# Substitutions in a minibinder against a DUF2007 domain-containing protein

The target was a bacterial DUF2007 domain-containing protein.

Target sequence: MALVKPETFDDKEVTMVYVVGRLSEGKRVEQILSAKAIDYAVDIEPYQSRLLGILPVKHEGIGFYVLSAQVDFCRRVLREAGLVQGLVEEDRD

Starting binder sequence: QHERKANSEYAESEKYRKYFRKFRDAYEQFKKENPDADFDDFFSVILKDEKRYPDLDKSEIVYILFSLYDVVMAEQ

This is the structural model for those sequences.
């Protein structure tokens, strides 16, 4: 597992690449990043889902952070694995 | 040999072992009381009770729950 605390990134800038509302979905992200030996950090994030497709419901989710220099690679890896629903920002920094 | 295991020091810590056992025992009780619930329901319960674990930060909770998830799924 390549989960690190944010301090482990040596003052380098980090960027959130993926957010999930369920731990089971987060596990898929974790497995893919770990299989590629990508270091990542997680934190609990505000998350919004929709009740009945309409009403916003706020709860806590899991945000995945990687080094900003690796963000484009991480997005590609996740997209190729079919993980697109929680993918954060395309081609922006 | 090249990669530093980013969380290897934490995974070997007494803090991690203590809380992994606590979360595992809590999950077993949760399933006994809620046999139709899944691990995501347990995750929600742990987050609502986070003040019971004052020396864990939220990233540590997620790490332990990911590890517990692996153990639980391997038993199925």

Every structure and binding outcome described here was computed, not measured.

1. The binder substitutions L to M at position 65 and S to A at position 67 gave a variant predicted to engage the target about as strongly as the reference, meaning the best design so far, here the starting binder. Methionine preserved the hydrophobic contact with target L23, and alanine gave up only a marginal touch on target M1. Neither was kept.

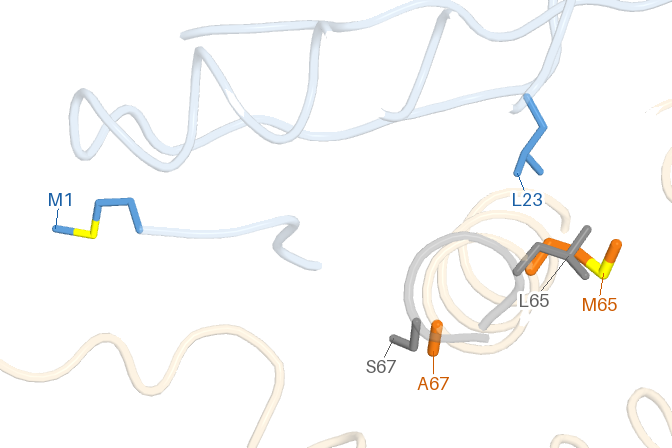
L to M at 65 and S to A at 67 near target M1 and L23, with old side chains gray, new ones orange and target residues blue. The close-ups each come from a single predicted structure, whose polar contacts are dashed; the text follows the consensus of the predictions, so the two can differ.

2. With R to A at position 4 and N to Y at position 7, the predicted hold on the target was essentially unchanged. Whereas N7 had rested against target M1, Y7 lay along target L3, V4 and K5 and made a backbone hydrogen bond with L3. The pose shifted, however, and binder D40 lost its hydrogen bonds to target S24, perhaps offsetting the gain. The reference stood.

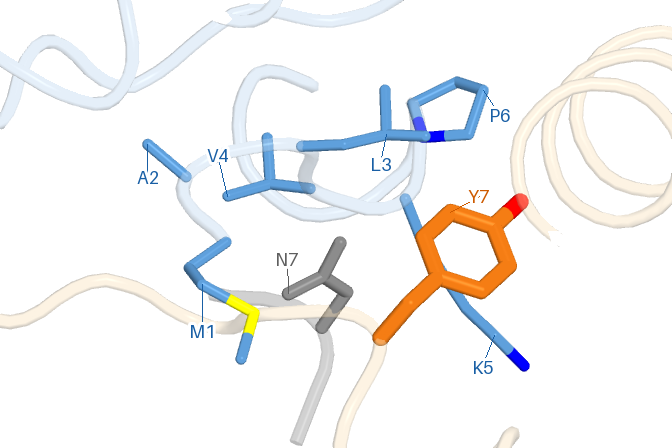
N to Y at 7 beside target residues M1 through P6.

3. The variant with Y to M at position 63 and Y to P at position 69 was predicted to lose much of its affinity and was discarded. Y63 had contacted target M1 and L3, and Y69 target L23, S24 and K27, but the variant could not be placed reliably. Proline lacks a backbone amide hydrogen and may have disrupted the binder's fourth helix, although this pair alone could not establish the cause.

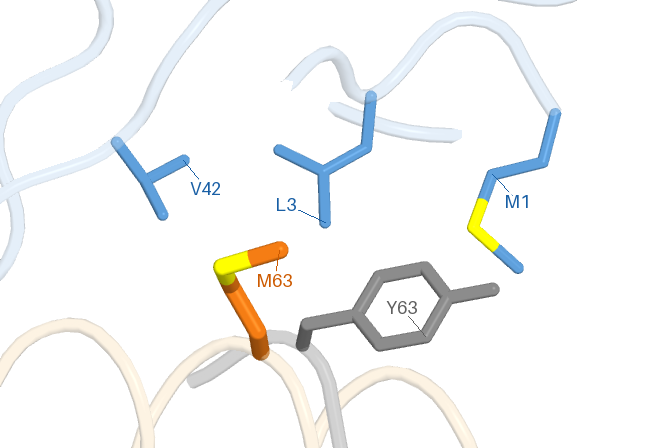
Y to M at 63 with target M1, L3 and V42.

4. A variant combining A to F at position 6, D to Y at 40, E to I at 60 and Y to N at 69 was predicted to engage the target far less strongly than the reference. No dependable complex emerged. The substitutions removed both the carboxylate of D40, which had hydrogen-bonded to target L23 and S24, and the neighboring ring of Y69. Either loss could have mattered, and none of the four was retained.

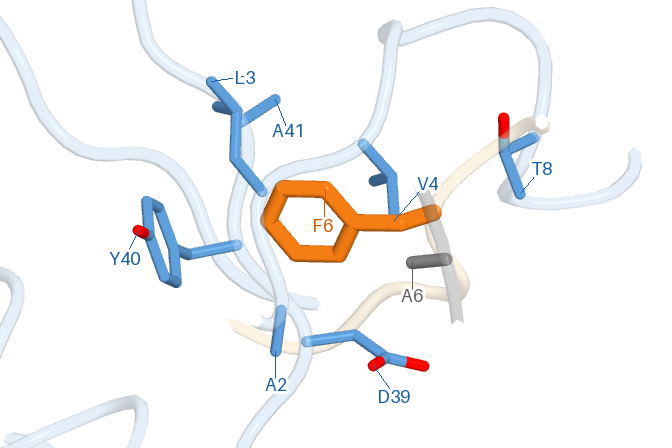
A to F at 6, overlaid on the earlier pose, near target L3, V4, T8 and D39.

5. With Y to M at position 63 alone, the modelled hold stayed about the same, and the reference remained. Methionine kept the contact with target L3 while losing that with M1. Its tolerance here pointed to the proline at 69 as the likely source of the loss in variant 3.

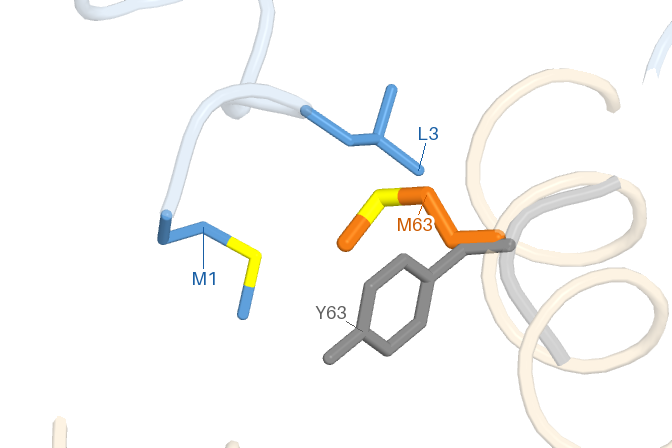
Y to M at 63 beside target M1 and L3.

6. The variant carrying E to D at position 3, K to Y at 58, L to N at 65 and F to A at 66 was expected to lose affinity and was set aside. Y58 still met target I44 but could not reproduce lysine's salt bridge to target E60. N65 only grazed target L23, and A66 retained little of phenylalanine's broad contact around target L23, K27 and I62. The pose also moved, so no single change could be blamed.

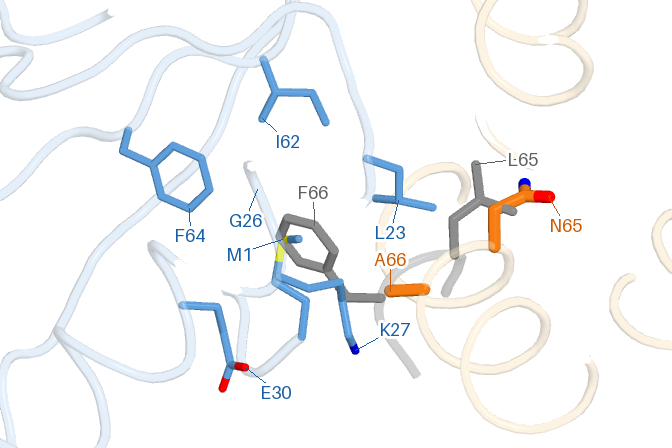
F to A at 66 and L to N at 65 near target L23, K27, E30, I62 and F64.

7. A variant with E to Q at position 3, E to R at 12, Y to F at 19 and L to I at 47 was predicted to engage the target more strongly, and it became the reference. Q3, in the N-terminal loop, reached target F9 and D39, where glutamate had made no lasting contact. Removing a negative charge may have eased the approach to that aspartate. I47 preserved the contact with target I44, while positions 12 and 19 stayed off the interface. The individual contributions were not resolved.

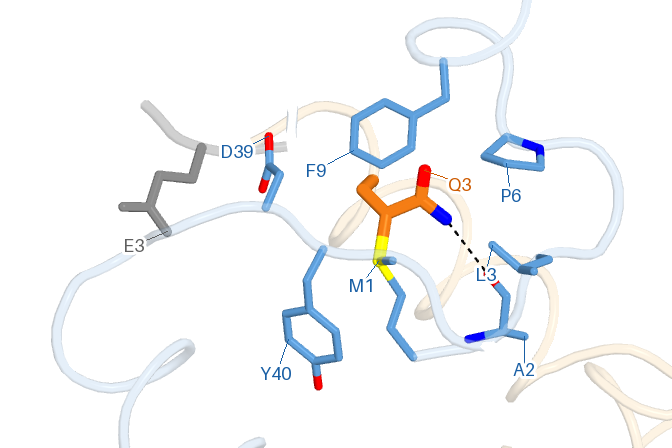
E to Q at 3, with the old binder overlaid on the new pose, near target F9 and D39.

8. With Q to R at position 1, Q to L at 3, N to L at 7 and D to I at 40, the predicted hold loosened greatly, and the reference was kept. The variant had no credible pose. Its aliphatic side chains could replace neither the hydrogen bond from N7 to the target A2 backbone nor the polar network of D40, which in the reference included a salt bridge to target R22.

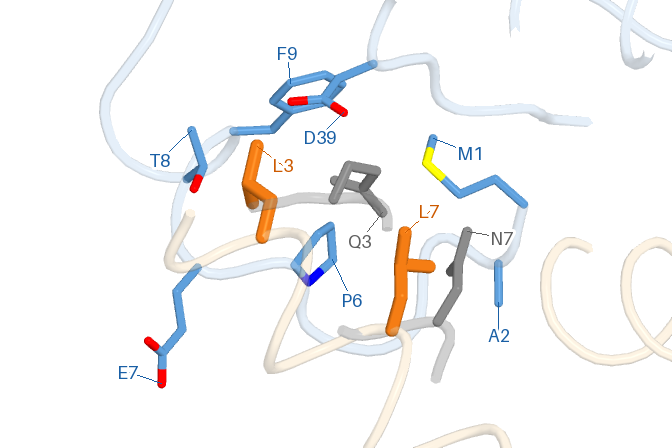
Q to L at 3 and N to L at 7, overlaid on the earlier pose, near target A2, F9 and D39.

9. The variant with D to E at position 40 alone was predicted to lose affinity and was not adopted. Glutamate still hydrogen-bonded to the target L23 and S24 backbone and to the S24 side chain, but the salt bridge to target R22 disappeared. So did those from binder D38 to target R22 and binder K58 to target E60. The site, at the start of a target helix, apparently favored aspartate's shorter reach as well as its charge.

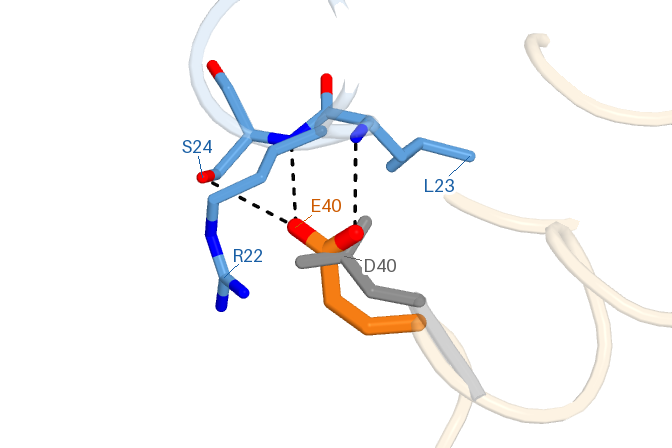
D to E at 40 against target R22, L23 and S24.

10. The variant with Y to L at position 63 engaged the target, by prediction, about as strongly as the reference, which stayed in place. Leucine contacted target L3 in addition to M1, while the pose shifted and binder Q3 left target D39. Like methionine earlier, it suggested that a nonaromatic hydrophobic side chain sufficed here.

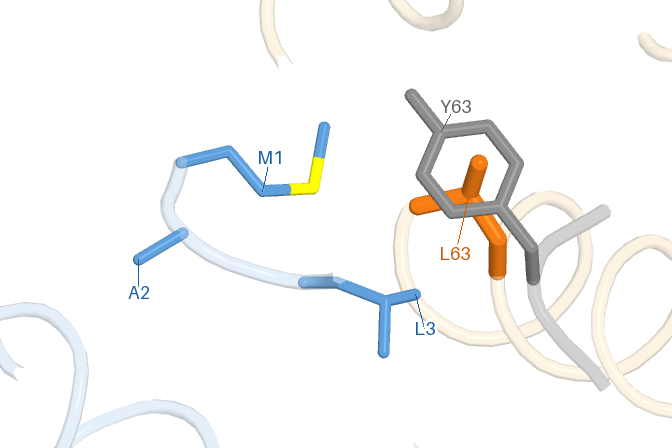
Y to L at 63 beside target M1, A2 and L3.

11. With E to K at position 50 and K to G at 58, the computed hold tightened, and both substitutions entered the reference. Glycine gave up the salt bridge to target E60 and only brushed target D43 and I44, but K50, in the third helix, took over the pairing with E60. In the starting design, E50 had lain near that same negative charge. The charge reversal was thus a plausible benefit, though it was not separated from the effect of glycine.

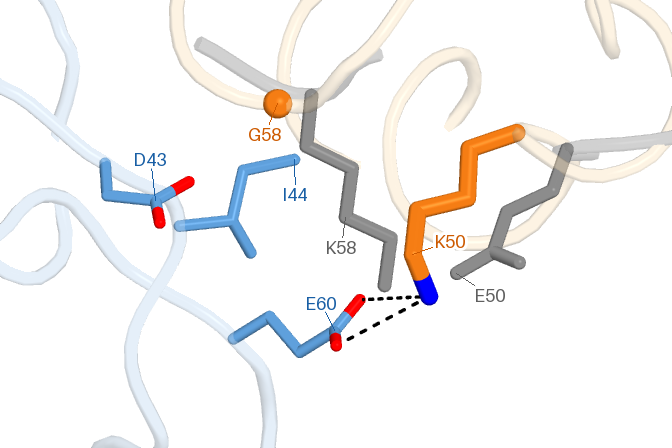
K to G at 58 and E to K at 50 near target D43, I44 and E60.

12. The variant with R to K at position 4 and K to N at 50 was expected to lose affinity and was dropped. Neutral N50 settled against target I44 without the salt bridge to target E60, while K4 lost arginine's faint contact with target M1. This was consistent with a benefit from positive charge at 50, without proving it.

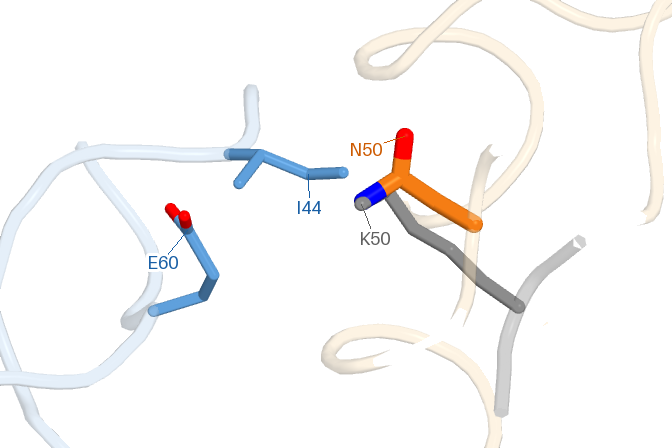
K to N at 50 with target I44 and E60.

13. A variant with D to Y at position 40 and V to I at 62 was predicted to engage the target far less strongly than the reference and was discarded. Y40 leaned on target L23 but made none of aspartate's hydrogen bonds. Binder I62, by contrast, added target D43 and I44 to valine's contacts with target V42 and I62. Given variant 9, position 40 was the likelier cause.

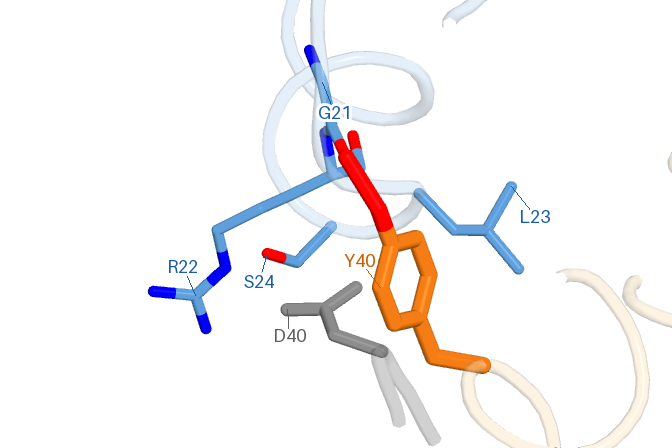
D to Y at 40 beside target G21, R22, L23 and S24.

14. With N to Y at position 7 and V to I at 62, the predicted hold tightened, and this variant became the reference. Asparagine had contacted only target V4, whereas tyrosine stretched along target L3 to K5 and formed a backbone hydrogen bond with L3. Isoleucine again covered more of the target strand from V42 to I44. Both changes had appeared before without a gain, so their value probably depended on the surrounding substitutions.

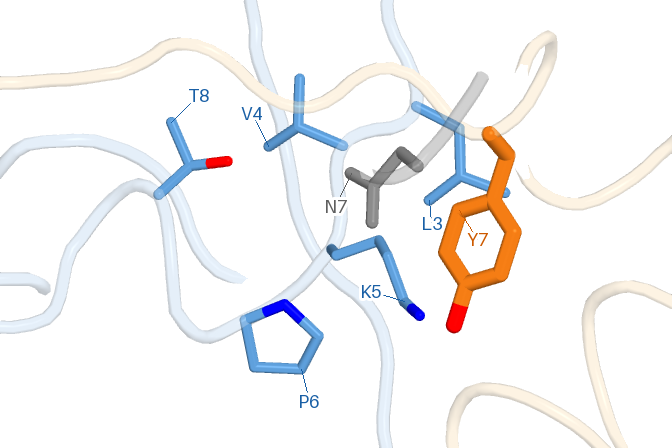
N to Y at 7 along target L3, V4, K5, P6 and T8.

15. The variant with K to M at position 5 and I to F at 47 was predicted to lose affinity, leaving the reference unchanged. M5 kept the backbone hydrogen bonds to target K5 and T8 but lost lysine's contact with the acidic target E7. F47 extended beyond target I44 and E60 to G61 and I62, yet binder D40 lost its hydrogen bonds to target S24. The larger ring may have disturbed the fit of the third helix, which carried both positions.

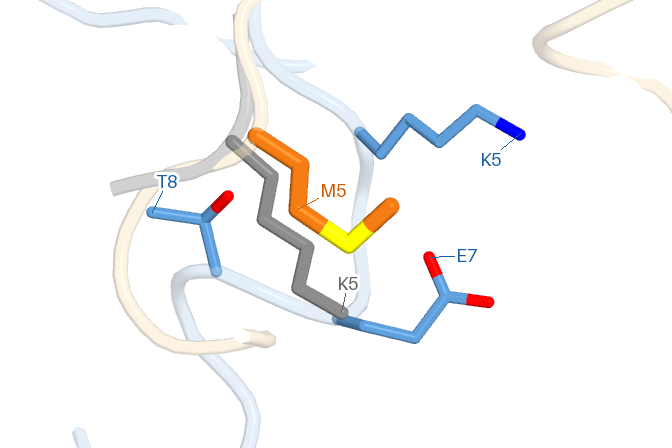
K to M at 5 beside target K5, E7 and T8.

16. A variant with I to Y at position 47 and I to N at 62 was predicted to engage the target far less strongly than the reference and was not kept. Y47 spread over the same target residues as phenylalanine had. N62 retained only target V42, losing target D43, I44 and I62. A polar amide probably suited this largely hydrophobic patch poorly, although the ring at 47 may have contributed.

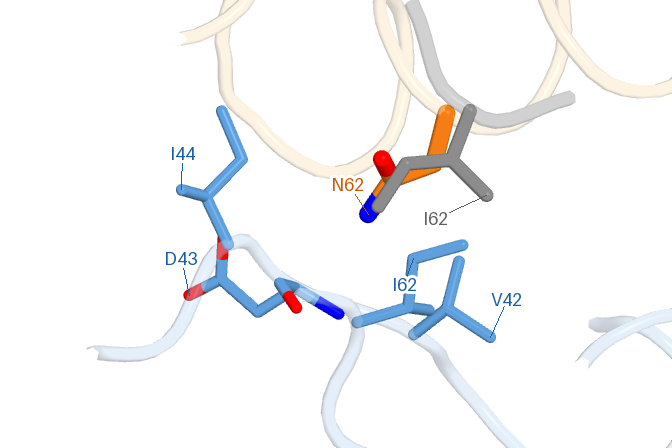
I to N at 62 facing target V42, D43, I44 and I62.

17. With F to G at position 66 alone, the modelled hold tightened, and the substitution was carried forward. The ring's contacts with target L23, G26, K27 and I62 gave way to a hydrogen bond from the glycine backbone to target K27. Binder K50 lost its salt bridge, but it and binder I61 now met target I44, and binder I47 reached target G61. Removing bulk may have let the helices reseat, though the contacts did not fully explain the gain. Alanine here had accompanied a loss in variant 6, but alongside other substitutions.

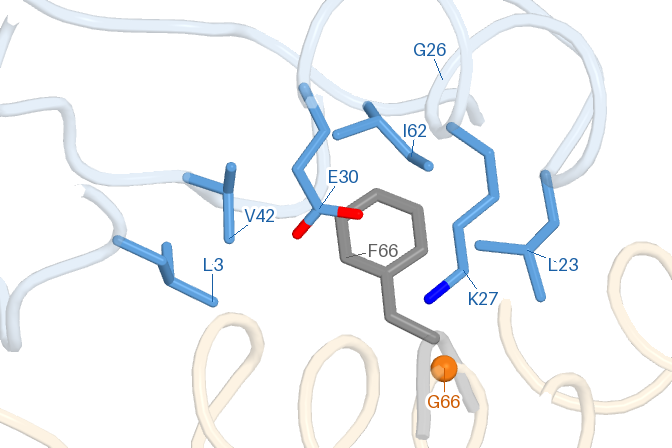
F to G at 66 among target L23, G26, K27, V42 and I62.

Variant 17 was the best design overall, with a confidently modelled interface and far stronger predicted binding than the start. It carried Q3, Y7, R12, F19, I47, K50, G58, I62 and G66.

Final binder sequence: QHQRKAYSEYARSEKYRKFFRKFRDAYEQFKKENPDADFDDFFSVIIKDKKRYPDLDGSEIIYILGSLYDVVMAEQ

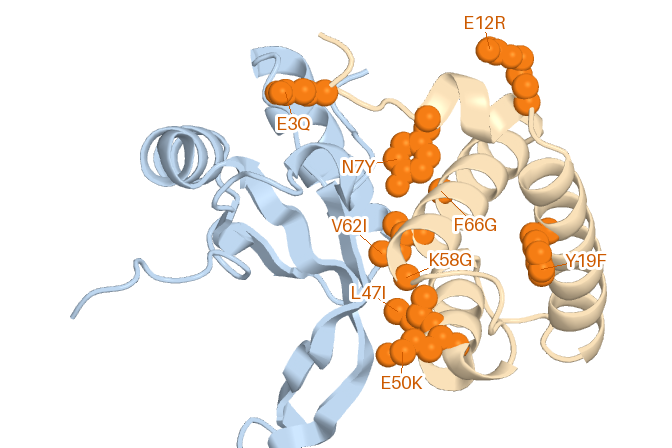
The final complex, with the target pale blue, the binder pale orange and side chains that differ from the start as orange spheres.

The predictions favored a binder with aspartate at 40, bonded to target R22, L23 and S24 and flanked by binder D38, F39 and F43. They favored aliphatic side chains at 47 and 62, with isoleucine at both covering the patch around target V42, I44 and I62. In the fourth helix, glycine was preferred to phenylalanine at 66, Y69 and D70 met target K27, and position 63 accepted several hydrophobic residues. Binder R4, K5 and Y7 held the target's N-terminal segment, partly through backbone hydrogen bonds, and lysine at 50 was favored near target E60, although their salt bridge did not persist. The changes to avoid were replacement of D40, even by glutamate, and, on the less certain evidence of combined substitutions, proline or asparagine at 69, asparagine at 62 and aromatic rings at 47.